User: The target is a YopX protein domain-containing protein from Capnocytophaga.

Target sequence: MSIINKIWKTEEKKLPCTNCIVFGNDNVIILDFVTYYESNTKKSSAEISPLCDTTISSILKYNPCENWVWVDIWNELIADGKQKFVCGEGSYGNEGFVACEDLEGNLIWGMFFDQTNPIAELKIIDNILIGITEHRESQIEINLKDITDIKFIIYDRD

Starting minibinder: ESRRRRPKLNGAEIKFVKSLVSFFRSKFGSPSAFVFQVDDEVYLFLKVRKKGRVLFIIIPISREER

Predicted starting complex, target first:
């Protein structure tokens, strides 16, 4: 059993404490998460993109403390009878996560975001998994045909 | 055959890359960034969009022997 699944299949679910995609085989894609604020329009936007790869073992070797964030599941969505998606919060109020499990509760992939706020609701439209944040102020969009294609949409304010 | 792929980095290399990305963001706003490998050489790629122009910055990254 992989390191991540030894942790994930406990009552205290954790993800690596960095913007990332972690896979059930301990492979990790580090994500670059950048927000922009344009003072002229007072609008915020964001970009999420793969930065580099690593492994759980490498993360633990170089950061023996504070490598993990506890996550709490707020909601779930079962799709195609083969996968379950879960979402919720990290340890701090501005953090969010989305994860995909098989039917046996093994992690297929998990995503931690340090800037999204908690993700409270999930839906799927045209192979896009959409996570709506706690106060419905933004959404995360994950292309299920290529989960490295991630968008964070910050809604316009009135 | 020369192909571009996303290399595996250790924690020290990731920390260094993140510090470089942060530095260039302070100078050029918010460039897109990724790390890639060609043969045995690793590079940080930055794409900067400024005033309708595109600038590419490529920085070689020293690998730690492990």
């Amino acid at each position: 059993m992989s390191i991540i699944n030894k942790i994930w299949k406990t009552e205290e679910k954790k993800l690596p404490c960095t913007n990332c995609i972690v896979f059930g085989n301990d492979n990790v894609i580090i994500l670059d998460f950048v927000t922009y604020y344009e003072s002229n329009t007072k609008k915020s936007s964001a970009e999420i993109s793969p930065l580099c790869d690593t492994t759980i073992s490498s993360i633990l070797k170089y950061n023996p403390c504070e490598n993990w964030v506890w996550v709490d599941i707020w909601n779930e969505l079962i799709a195609d009878g083969k996968q379950k998606f879960v979402c919720g919060e990290g340890s701090y109020g501005n953090e969010g996560f989305v994860a995909c499990e098989d039917l046996e509760g093994n992690l297929i992939w998990g995503m931690f975001f340090d800037q999204t706020n908690p993700i409270a609701e999930l839906k799927i439209i045209d192979n896009i998994l959409i996570g709506i944040t706690e106060h419905r102020e933004s959404q995360i969009e994950i292309n299920l045909k290529d989960i490295t294609d991630i968008k964070f949409i910050i809604y316009d304010r009135d | 055959e020369s192909r571009r792929r996303r290399p595996k980095l250790n924690g020290a290399e990731i920390k260094f890359v993140k510090s470089l990305v942060s530095f260039f963001r302070s100078k050029f706003g918010s460039p897109s960034a990724f790390v890639f490998q060609v043969d045995d050489e690793v590079y940080l790629f930055l794409k900067v969009r400024k005033k309708g122009r595109v600038l590419f910055i490529i920085i070689p990254i020293s690998r730690e022997e492990r």

All structures and binding effects discussed here are computed, not measured. Would you keep or drop a candidate with the binder substitutions I14D, V21L and R66K?

Model: Drop it; predicted binding suffers badly. In the starting design, I14 on the binder's first helix rests against target C52 and T54, while binder V21 and R66 make no steady contact. The candidate has no reliable binding pose. Burying a charged aspartate is a plausible cause, though it is not tested alone.

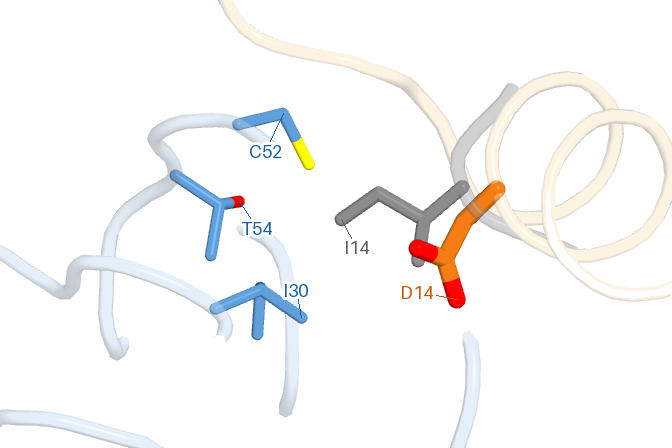
I14D overlaid on the earlier pose, with the old side chain gray, the new one orange, and target I30, C52 and T54 blue. The close-ups each come from a single predicted structure, whose polar contacts are dashed; the description keeps to bonds found in a majority of the models.

User: Does the candidate with L9S, G11A, I14W and V35M gain or lose affinity against the incumbent, the best design so far?

Model: It loses predicted affinity. Binder L9, I14 and V35 all touch target C52 in the incumbent, while G11 only grazes the target. The candidate cannot be placed confidently. Shrinking one member of that hydrophobic cluster and enlarging the others may spoil its fit.

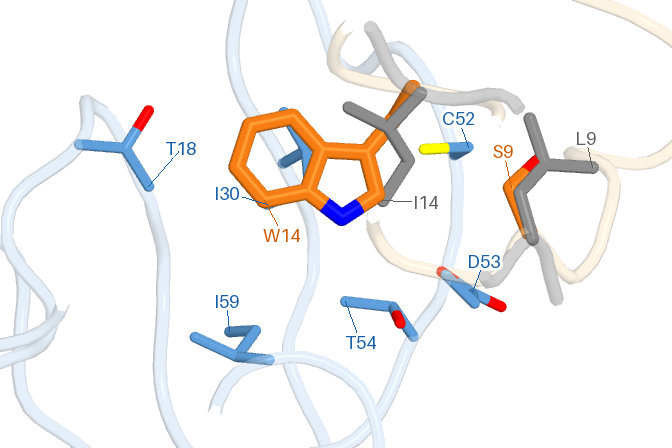
L9S and I14W beside target C52, D53, T54 and I59.

User: Are R6H and K8L likely to reinforce the interaction?

Model: No, they are predicted to undermine it. The binder's loop residue R6 lies across target I29, P50, L51 and C52 and forms a salt bridge with D53, which binder K8 also touches. The new pose is uncertain, but losing positive charge beside that aspartate could be costly.

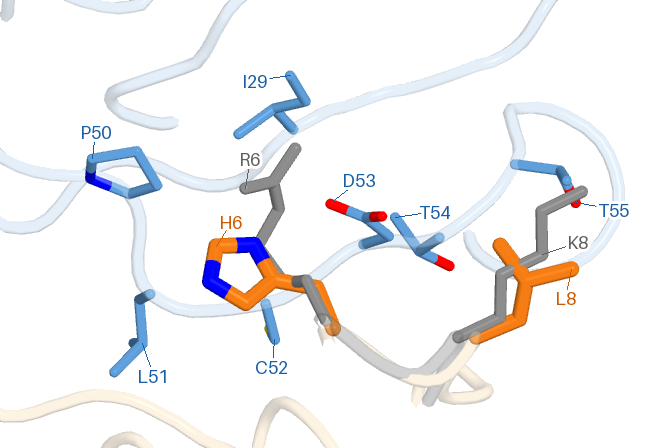
R6H and K8L with target I29, P50, D53 and T55.

User: Is the effect of L9K and I14V on affinity positive, negative or null?

Model: Strongly negative, by prediction. Binder L9 sits against target C52 while its backbone hydrogen-bonds to D53 and T54. No dependable pose emerges. A charge here, with a shorter side chain at binder position 14, probably weakens the hydrophobic cluster.

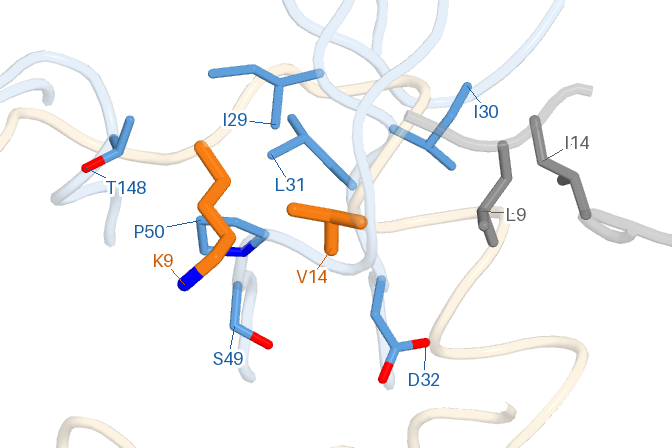
L9K and I14V overlaid on the earlier pose, with target I29, I30 and P50.

User: Summarise the binding consequence of P7S, I14A, K18R and R25I.

Model: Greatly reduced binding is predicted. In the incumbent, binder P7 and K18 hydrogen-bond to target D53 and T18 respectively, and binder R25 pairs with target D32. Isoleucine cannot form that salt bridge, and alanine offers less packing surface than I14, but without a trustworthy pose these remain inferences.

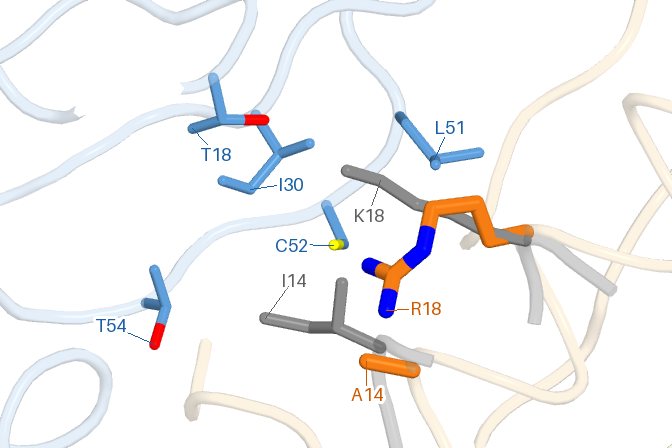
K18R and I14A overlaid on the earlier pose, with target T18, C52 and T54.

User: Would you keep or drop the candidate with R6H, P7K, L9R and V35L?

Model: Drop it; modelled binding falls sharply. It alters both the binder loop that holds target D53 and the strand residue whose backbone pairs with target L51. The new contacts are unresolved, so no single substitution can be blamed.

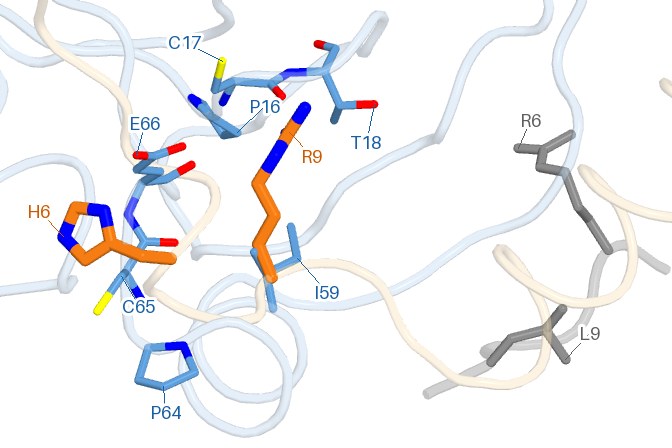
R6H and L9R overlaid on the earlier pose, with target C17, T18, I59 and E66.

User: Does combining P7D, K8R, N10M and S30A gain or lose affinity?

Model: It loses affinity in the prediction. The incumbent's P7 and K8 meet target D53, its N10 touches target Y62, and its S30 meets target Y36. The candidate's placement is unclear, though an aspartate near target D53 might be repelled.

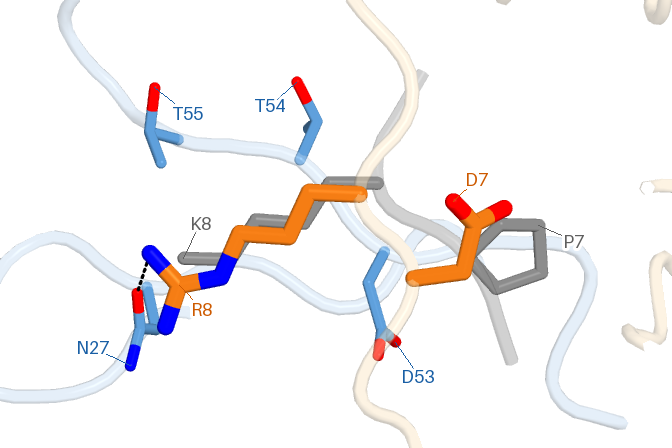
K8R and P7D near target D53, T54 and T55.

User: Is the interaction likely to be reinforced by R6D, P7K, V17I and S30T?

Model: No, it is expected to be severely undermined. R6D reverses the charge facing target D53, a likely liability. Binder V17 and S30, which touch target L51 and Y36, also grow larger, and no convincing pose shows how they fit.

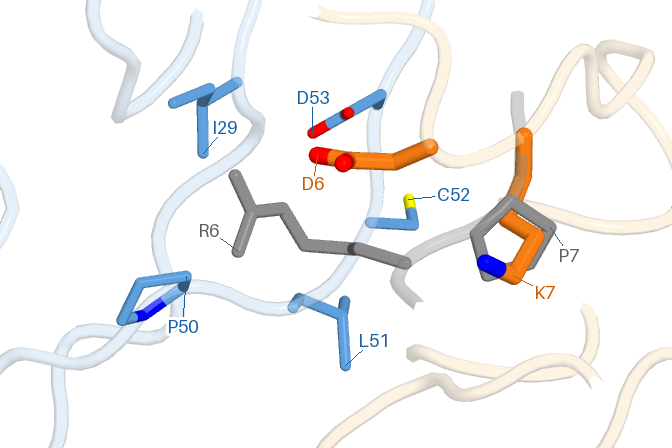
R6D and P7K overlaid on the earlier pose, with target I29, P50 and D53.

User: Is the effect of K8T, G11A and V35A positive, negative or null?

Model: Positive for predicted affinity, so this becomes the incumbent. Binder T8 still touches target D53 but leaves T55. A11 packs against target Y62, which glycine only brushed, and alanine may also steady the helix. A35 gives up valine's packing but keeps the backbone hydrogen bond to target L51. Elsewhere, binder K15 replaces N10 against target Y62, and binder K47 gains a salt bridge to target E47. The credit belongs to the set.

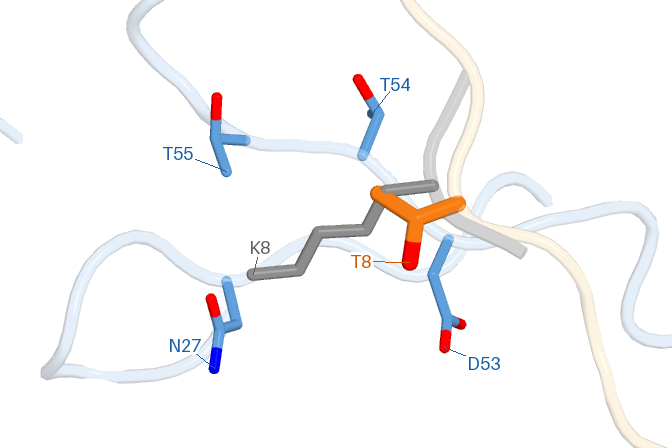
K8T beside target N27, D53, T54 and T55.

User: Summarise what R25P, S30N and F34M do to binding.

Model: Predicted binding is much reduced. Binder S30 and F34 only skim the target in the incumbent, whereas R25 pairs with target D32 and touches V34. No reliable pose remains. Proline removes the charge and may distort the helix, making it the leading suspect.

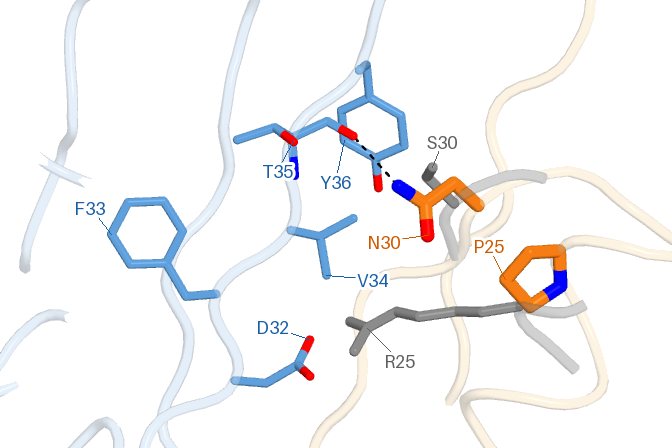
S30N and R25P with target D32, V34 and Y36.

User: Does the I14L and F28Y candidate gain or lose affinity?

Model: Neither; computed affinity is about the same, and the incumbent stays. Binder L14 keeps target T54 and trades C52 for Y62, while position 28 still has no steady contact. Binder A11 gains target S58 and K61, and binder K18 reaches Y62, but contacts with target V34 and E47 are lost. These shifts may cancel out.

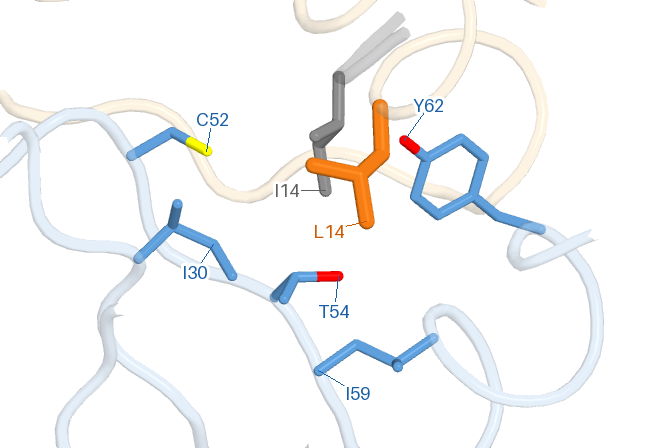
I14L among target C52, T54, I59 and Y62.

User: Are I14L, P31L, S32G and R53K likely to reinforce the interaction?

Model: Yes, reinforcement is predicted, and all four carry forward. Binder L14 again trades target C52 for Y62, and A11 gains target S58 and K61. On the binder's first strand, L31 makes only glancing contact and G32 loses serine's hydrogen bond to target E47; binder K53 has no steady partner. Since I14L brings no gain alongside F28Y, the other substitutions probably contribute, but their contacts do not explain how.

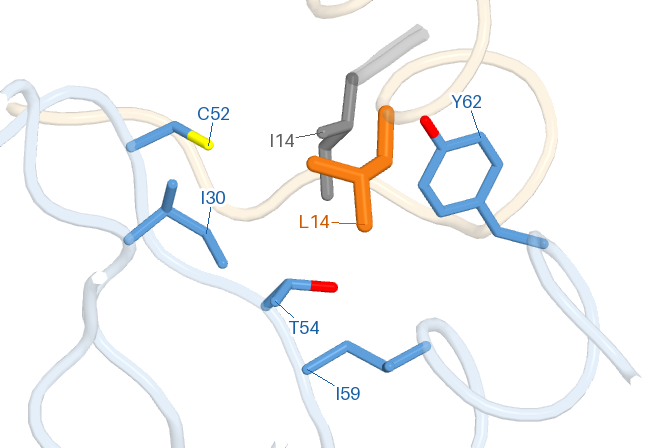
I14L with target I30, C52, T54 and Y62.

User: Is the effect of R6K and K18L positive, negative or null?

Model: Negative, as modelled. Binder K6 still touches target D53 but loses the salt bridge and the packing on I29, P50, L51 and C52. Binder L18 keeps target Y62 but loses the hydrogen bond to T18. New contacts with target T54 and Y36 do not compensate. Positive charge alone seems insufficient at position 6, where arginine's broad, flat tip may matter.

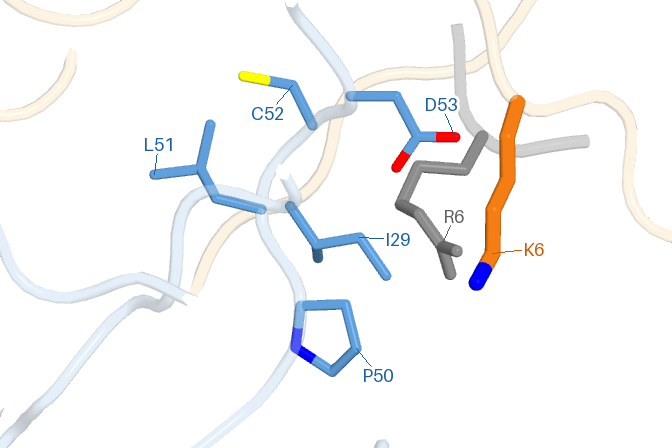
R6K beside target I29, P50, L51, C52 and D53.

User: Summarise the binding consequence of R6L, R25Q and F34W.

Model: Sharply reduced binding is expected. Binder L6 retains some packing but cannot form a salt bridge with target D53, and Q25 loses the one with target D32. Binder W34 gains packing against target L51, apparently too little to offset the lost charge pairs.

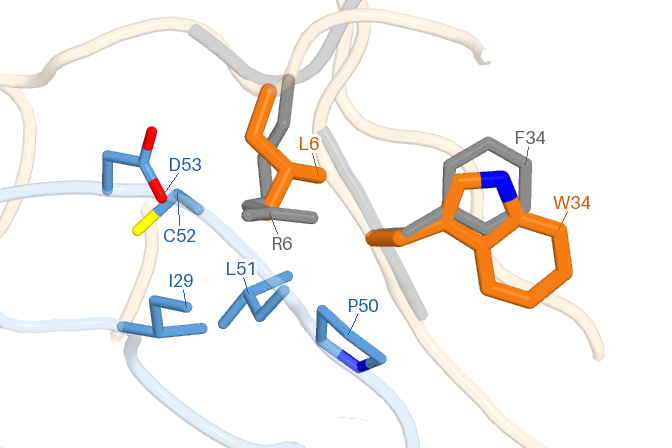
R6L and F34W with target P50, L51, C52 and D53.

User: Would you keep or drop the K18L and R25K candidate?

Model: Keep it; predicted binding improves, making it the incumbent. On the binder's helix, K25 preserves the salt bridge to target D32, while L18 gives up target T18 and Y62 and merely brushes I30. These contacts do not explain the gain. K18L's presence here does suggest that R6K drives the loss when those two are paired.

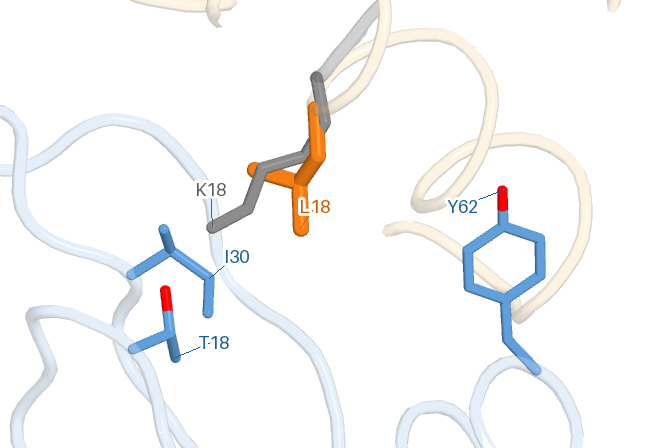
K18L near target T18, I30 and Y62.

User: Does the candidate with L9N, K15G and K25R gain or lose affinity?

Model: It loses a great deal of predicted affinity and has no dependable pose. It removes the binder leucine against target C52 and the lysine against target Y62, and glycine may loosen the helix. Arginine at position 25 pairs with target D32 in earlier incumbents, so the other two substitutions are likelier causes.

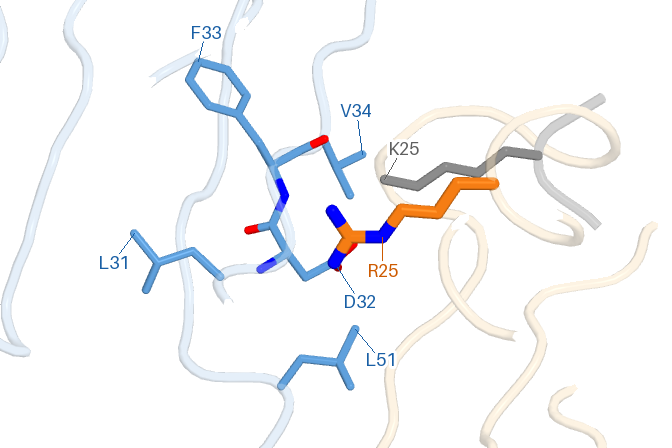
K25R overlaid on the earlier pose, with target D32, F33 and V34.

User: Which design is best overall, and what does this target want from a binder?

Model: The best carries K8T, G11A, I14L, K18L, R25K, P31L, S32G, V35A and R53K. It has a confidently modelled interface and is predicted to bind far better than the start.

Final sequence: ESRRRRPTLNAAELKFVLSLVSFFKSKFGSLGAFAFQVDDEVYLFLKVRKKGKVLFIIIPISREER

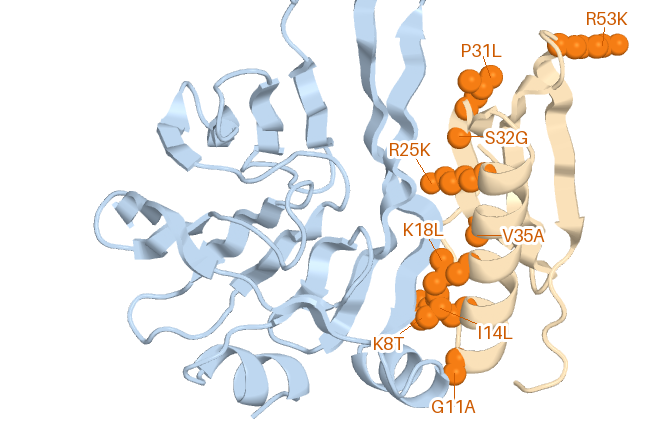
The final complex, with the target pale blue, the binder pale orange and the side chains that differ from the start as orange spheres.

The predictions favor a binder loop that grips target C52 and D53, with arginine at 6 for both packing and a salt bridge, leucine at 9, and backbone hydrogen bonds from P7 and L9. On the helix, they favor a small alanine at 11 against target S58 and K61, leucine or isoleucine at 14 against target T54, lysine at 15 against target Y62, and a positive charge at 25 facing target D32. Binder A33 and A35 hydrogen-bond through their backbones to target D32 and L51, so small side chains appear sufficient there.

The predictions argue against replacing binder R6 or P7, putting polar residues at 9, making 14 charged, smaller or much bulkier, and removing the charge at 25. Every candidate combines substitutions, so each of these preferences is an inference.